# Mutating a minibinder against a thermonuclease family protein

The target was a thermonuclease family protein from an Actinomycetota bacterium.

Target sequence: MRHLILSILTAALTLSITPSHANITITSITDGDTIKLSDGTSIRLLQIDSPELRGNECYATEAQKALAKLINRSGKISLTTDPNLDEVDRYGRLLRYLFIGKRNINLEMVRIGAAAPYFYRSERGSYADKFLKAAQIARTNNRGLWSACPNAKLDPNRALATN

Starting binder sequence: MTEQEKFDEFLEKMFDIAVEIYEGREGKNLSDVEVEDIAMDAAIEARKEVYPNSSIDTPEEMNAFEDLLEDALFEFIKRFDKMLAEE

The predicted pose of the binder on its target:
Amino acid sequence: MRHLILSILTAALTLSITPSHANITITSITDGDTIKLSDGTSIRLLQIDSPELRGNECYATEAQKALAKLINRSGKISLTTDPNLDEVDRYGRLLRYLFIGKRNINLEMVRIGAAAPYFYRSERGSYADKFLKAAQIARTNNRGLWSACPNAKLDPNRALATN
Amino acid sequence: MTEQEKFDEFLEKMFDIAVEIYEGREGKNLSDVEVEDIAMDAAIEARKEVYPNSSIDTPEEMNAFEDLLEDALFEFIKRFDKMLAEE
């Protein structure tokens, strides 16, 4: 708990827009690749794709819970763009890598088998090779969706389908 | 010591530390996230001992460390899963 998460509620605030993460918090986890911030902004995790909750896809609930555990760790929240990729998608979601401290959460979701690399329009960001290597290791070691979902395929040029 | 011998030492130290972390836990049923946390923590400590002149302070340094971690994970996960299954 967090009874002293007073800083979260002070977000009803003036326009004190700080680049510090003290005033912006993650308020919900829509699924394993999408979160919402305290200011209402939707963040889509760059270059990964997780099973869809709305489609009741295999491992979707588990991926959402995994993301919740990963971001509930202590550490500074950072959201970064990729200079080689769009910063906003056609739905108005911000396209970001999510860091807690020095840990890249997009990468950790792939490493534990809760998401797979997805390179929209075959565009490769700065972590593309790491995402592919992490996915191959996760699949070889039967982590997460790779053991739970026999129909899942590793193909970064197609959206992940686990059913 | 060759680079391969240092990597082998890193992997052995990482595994030993991971087992120590696991044995000290109250809860022994590990989620994938908990295995990830144990592996990361163990690798960070093993790095300090085997590669003492390295650091993980900058994005580039963290990037290089993540390459080392991923090289170790193939064998580490196999060994760690086997250890867990024997518990």

All structures and binding outcomes described here were predicted by computer, and none was measured in an experiment.

## Step 1: L to P at position 69

The predicted affinity of the variant with L to P at position 69 decreased sharply relative to the starting design. The binder's L69, in helix 3, had only grazed the target's R111, yet with proline there the model could not place the binder with confidence. Proline lacks the backbone NH needed for helical hydrogen bonding, so the likely cause was distortion of the helix. The mutation was discarded.

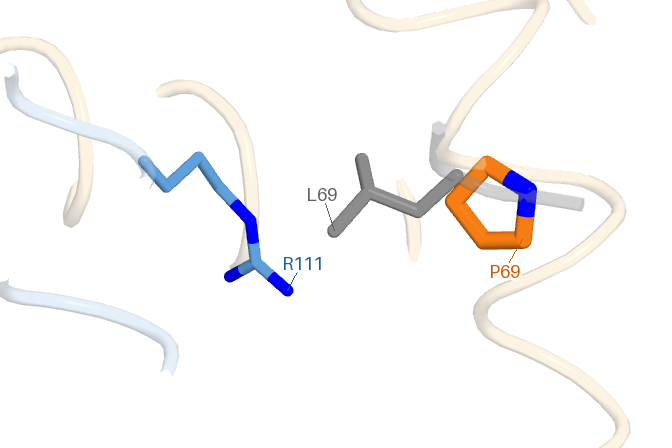
L to P at position 69 near the target's R111, overlaid on the earlier design's pose, with the old side chain gray, the new one orange and target residues blue. These views use one predicted model apiece and draw its polar contacts as dashes; the description keeps to bonds found in a majority of the models.

## Step 2: E to V at position 36 and E to K at position 70

Consider E to V at position 36 together with E to K at position 70. Relative to the best design so far, predicted affinity was greatly lowered. The binder's E36, in helix 2, had formed salt bridges with the target's R111 and R143, while its E70, in helix 3, had paired with R111 and rested against K133. The variant had no reliable docking arrangement.

Valine cannot make those polar contacts, and lysine brought positive charge to an already positive patch. Either could have done the damage, and neither was kept.

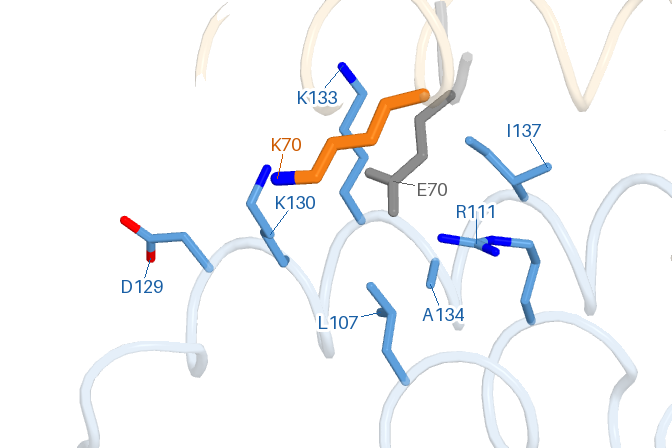
E to K at position 70, overlaid on the earlier pose, with target residues including R111, K130 and K133.

## Step 3: S to D at position 31

Given S to D at position 31, the model expected improved binding. The binder's S31, in the loop before helix 2, had scarcely reached the target's K69. Aspartate lay against that lysine and formed a salt bridge with it, and the binder's E34 gained a salt bridge to it as well. Supplying negative charge to an underused lysine plausibly explained the gain. This variant became the best design so far, and D31 was carried forward.

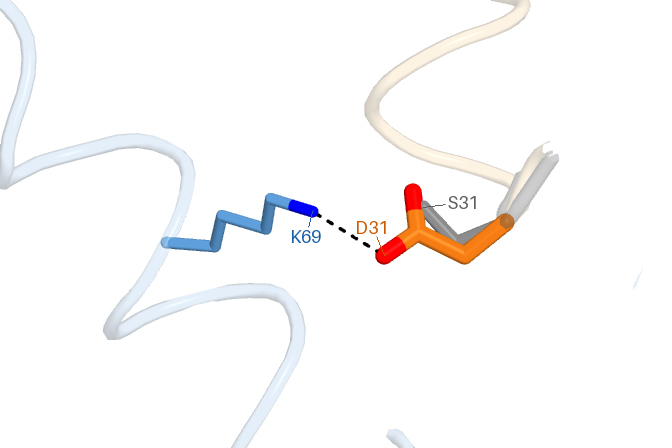
S to D at position 31 beside the target's K69.

## Step 4: I to A at position 56

The predicted affinity of the variant with I to A at position 56 decreased. This binder loop residue made a backbone hydrogen bond with the target's K102 both before and after the mutation. Farther away, the binder's E70 lost its salt bridge to the target's R111. The local contacts did not explain the result, though the larger side chain may have helped shape the loop and position the next helix. I56 stayed.

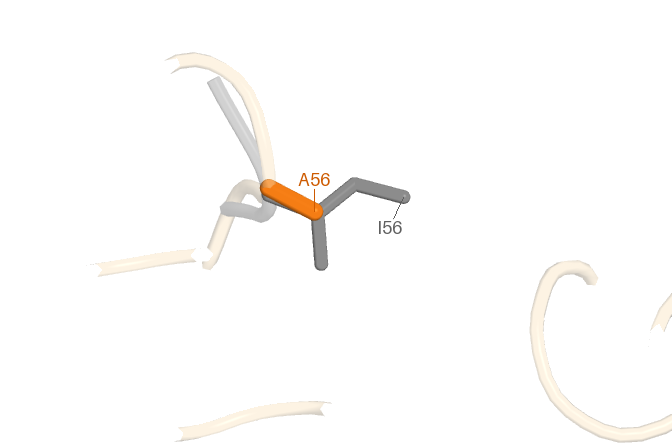
I to A at position 56, with no target residue near enough to be drawn.

## Step 5: D to K at position 37

Consider D to K at position 37. Predicted affinity fell far below that of the best design so far. The binder's D37, in helix 2, had formed salt bridges with the target's R73 and R103, despite lying near the like-charged E108. With lysine, the model found no convincing complex. Reversing the charge probably turned attraction to the arginines into repulsion, outweighing any benefit near E108. The aspartate was retained.

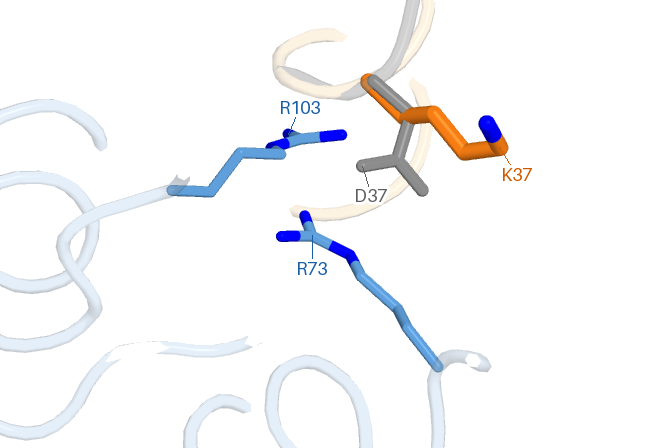
D to K at position 37, overlaid on the earlier pose, with the target's R73 and R103.

## Step 6: M to P at position 40

Given M to P at position 40, the model expected severely diminished binding. The binder's M40 had leaned on the target's R103, whose long side chain offers a surface for nonpolar packing. The proline variant's placement was uncertain. It probably both lost that packing and disturbed helix 2, and this step could not separate the effects. The mutation was dropped.

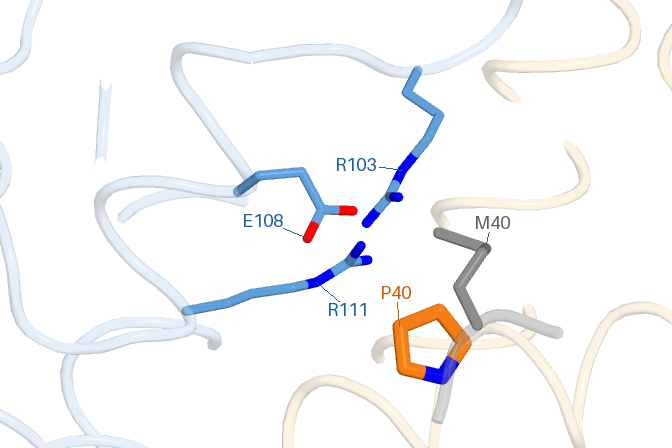
M to P at position 40 with the target's R103, E108 and R111.

## Step 7: E to Q at position 66 and I to L at position 77

The variant with E to Q at position 66 and I to L at position 77, both in helix 3, had decreased predicted affinity. The binder's E66 had only brushed the target, whereas Q66 packed against the target's L107 and hydrogen-bonded to R111. Leucine at binder position 77 touched the target's N141 and R143, as isoleucine had.

Elsewhere, the binder's D32 gained a hydrogen bond to the backbone of the target's G144, but D31 lost its packing on the target's K69 and N63 lost its backbone hydrogen bond with the target's K130. These mixed changes offered no clear explanation, and showed that new contacts need not mean a better prediction. Both mutations were set aside.

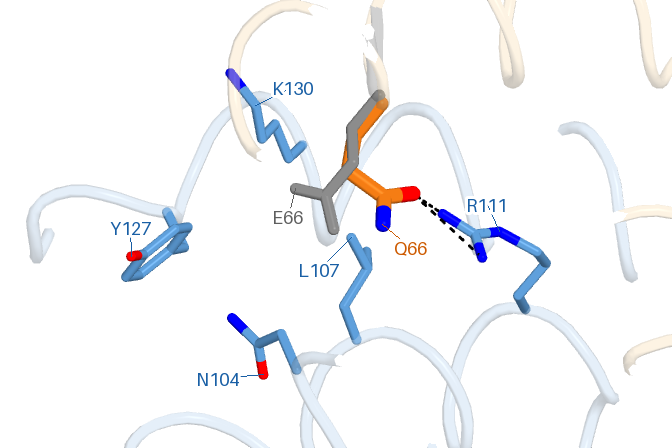
E to Q at position 66 with target residues including L107, R111 and K130.

## Step 8: N to D at position 63

Consider N to D at position 63. Relative to the best design so far, predicted affinity was neither appreciably raised nor lowered. In helix 3, aspartate kept asparagine's packing and backbone hydrogen bond with the target's K130 and added a salt bridge to it. That lysine already had an acidic partner in the binder's D67, so another may have offered little. N63 remained.

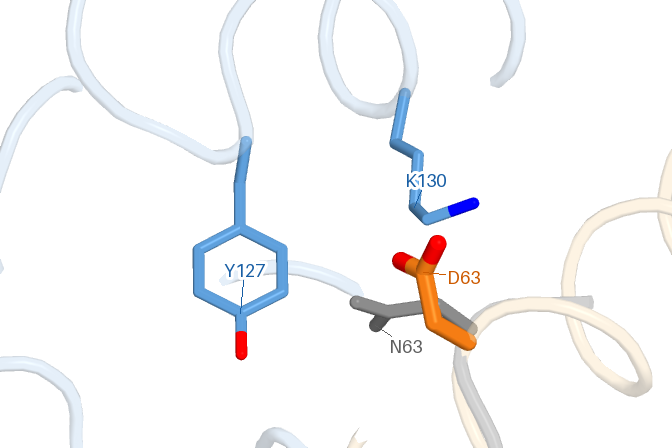
N to D at position 63 near the target's Y127 and K130.

## Step 9: E to N at position 36 and I to Y at position 77

Given E to N at position 36 and I to Y at position 77, the model expected improved binding. The binder's E36 had formed salt bridges with the target's R111 and R143, but sat close to the target's negative E108. Neutral N36 gave up those bridges, hydrogen-bonded to both E108 and R111, and still packed against I112. An amide can donate and accept hydrogen bonds, which may suit a site flanked by opposite charges.

The binder's larger Y77 kept contact with the target's N141 and R143 and also reached I137. Meanwhile, the binder's D81 took up a salt bridge with R143, although D31 lost its packing on the target's K69 and F74 lost a backbone hydrogen bond with N141. Neither mutation was tested alone, so the credit belonged to the pair. Both joined D31 in the new best design so far.

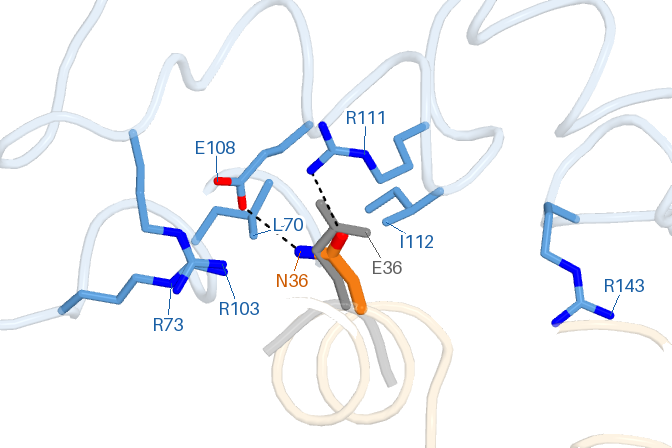
E to N at position 36 with target residues including E108, R111, I112 and R143.

## Step 10: I to T at position 56

Predicted affinity was essentially maintained in the variant with I to T at position 56. The loop's backbone hydrogen bond with the target's K102 persisted, while the binder's N63 lost a hydrogen bond to the target's K130. Threonine, like isoleucine and unlike alanine, branches at its first side-chain carbon. That shape may have supported the loop, though alanine had been tested in an earlier design. With no gain, I56 was kept.

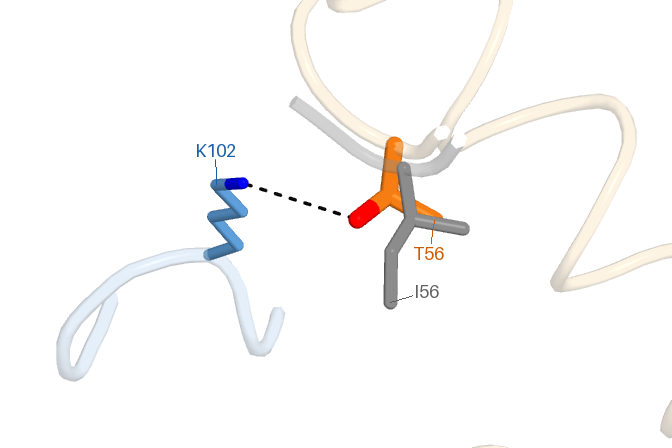
I to T at position 56 beside the target's K102.

## Step 11: N to D at position 63

Consider N to D at position 63 again, now alongside N36 and Y77. Predicted affinity stayed about level with the best design so far. Aspartate preserved the packing and backbone hydrogen bond with the target's K130, but lost asparagine's additional hydrogen bond and this time formed no salt bridge. The similar outcome with or without that bridge suggested that charge mattered little here. The mutation was not adopted.

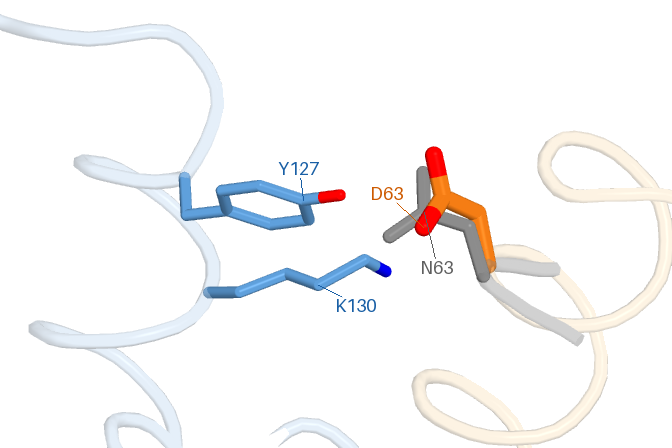
N to D at position 63 with the target's Y127 and K130.

## Step 12: L to Y at position 69

Given L to Y at position 69, the model expected largely unaltered binding. Tyrosine lay against the target's R111, which leucine had barely reached. In exchange, the binder's N63 lost a hydrogen bond to the target's K130, and E66 lost its packing on the target's L107. Tolerance of a bulky ring supported the idea that proline's effect here had come through the backbone. The binder kept L69.

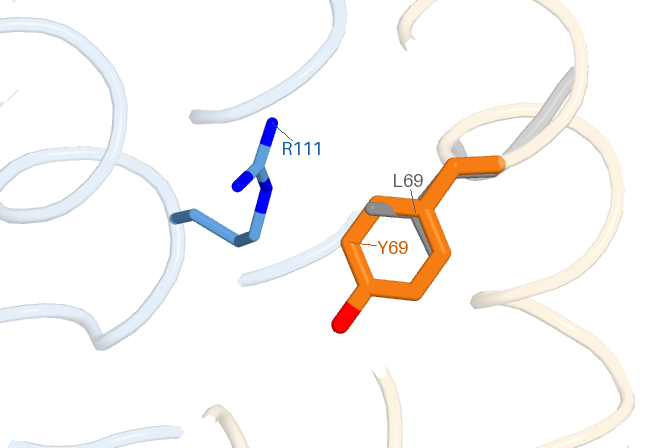
L to Y at position 69 next to the target's R111.

## Step 13: E to Q at position 66

The predicted affinity of the variant with E to Q at position 66 was roughly maintained. Glutamine kept glutamate's packing on the target's L107 and added a hydrogen bond to R111, while the binder's N63 lost its hydrogen bonding with the target's K130, perhaps cancelling any gain. This result cast suspicion on leucine at position 77 in step 7, but the surrounding design had changed, so it did not settle the matter. E66 stayed.

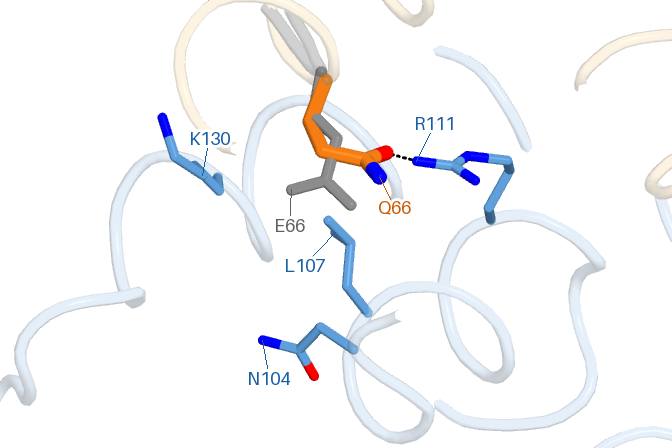
E to Q at position 66 with the target's N104, L107, R111 and K130.

## Step 14: D to L at position 31 and L to A at position 73

Consider D to L at position 31 with L to A at position 73. Relative to the best design so far, predicted affinity was steeply lowered. The binder's D31 had formed a salt bridge with the target's K69, and its L73, in helix 3, had packed against the target's R111. The model could no longer settle on a bound arrangement. Losing the acid probably undid the benefit from step 3, and alanine may have left a gap beside R111, but their shares were unknown. Both mutations were discarded.

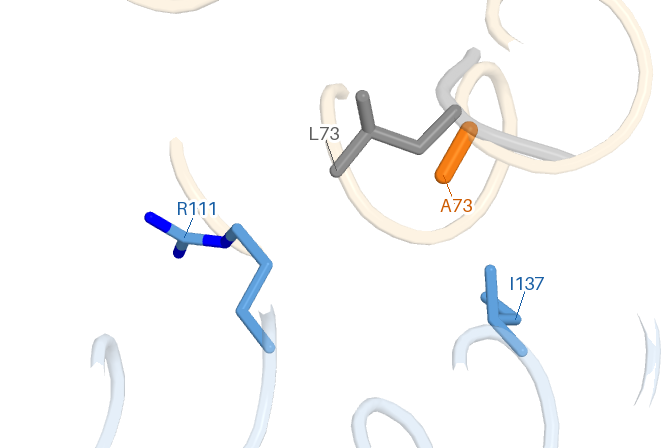
L to A at position 73, overlaid on the earlier pose, with the target's R111 and I137.

## Step 15: M to F at position 62 and E to S at position 66

Given M to F at position 62 and E to S at position 66, the model expected little change in binding. In helix 3, F62 packed against the target's K102 and R103, which methionine had only skimmed, while the shorter S66 largely withdrew from the target's L107. The binder's F74 gained contact with the target's I137, but I56 lost its backbone hydrogen bond with K102 and N63 lost a hydrogen bond to K130. Gains and losses may have balanced, and neither mutation was carried forward.

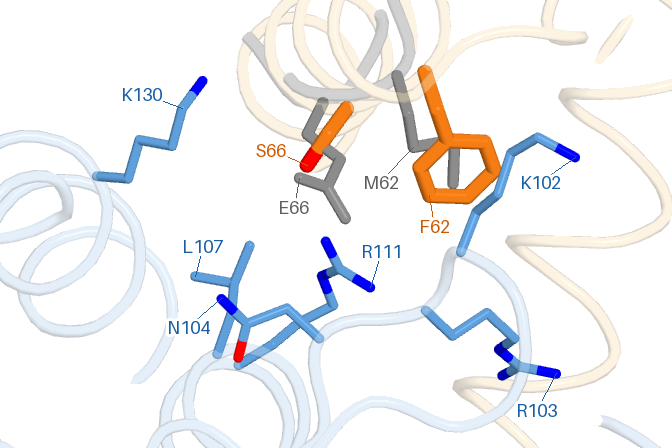
M to F at position 62 and E to S at position 66, with target residues including K102, R103, L107 and R111.

## The resulting design

The best design overall came from step 9 and carried S to D at position 31, E to N at position 36 and I to Y at position 77. It was predicted to bind far better than the starting design, with a confidently modelled interface.

Final binder sequence: MTEQEKFDEFLEKMFDIAVEIYEGREGKNLDDVEVNDIAMDAAIEARKEVYPNSSIDTPEEMNAFEDLLEDALFEFYKRFDKMLAEE

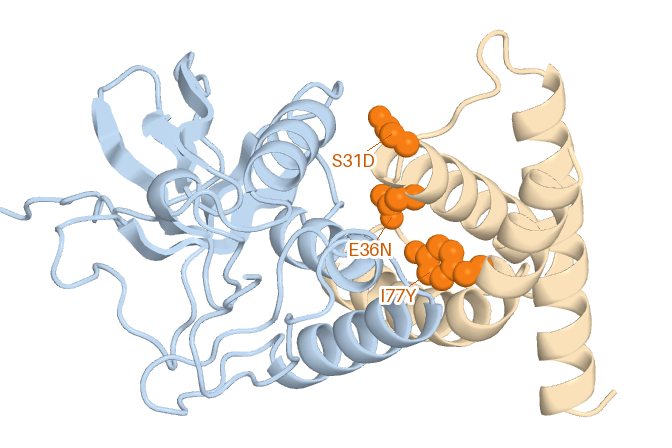
The whole final complex, with the target pale blue, the binder pale orange and the side chains that differ from the start as orange spheres.

## What this target wants from a binder

The predictions favored acidic side chains facing the target's many lysines and arginines. The binder's D31 and E34 paired with the target's K69, D37 with R73 and R103, D67 with K130, E70 with R111, D71 with K133, and D81 with R143. Single mutations gave the clearest support for the acids at positions 31 and 37. At binder position 36, between the target's E108 and R111, a neutral amide was favored in combination with tyrosine at position 77, which covered the target's I137, N141 and R143.

Nonpolar packing filled out the modelled interface, with the binder's V33 against the target's A66, K69 and L70, M40 against R103, L73 against R111, and F74 against T140. The importance of each of these contacts was not isolated. A branched side chain appeared preferable at binder position 56, while positions 62, 63, 66 and 69 accepted some substitutions without predicted gain.

The predictions disfavored proline within the contacting helices, lysine in place of an acid facing the target's arginines, and alanine at position 56, as well as the joint loss of the acid at position 31 and the leucine at position 73.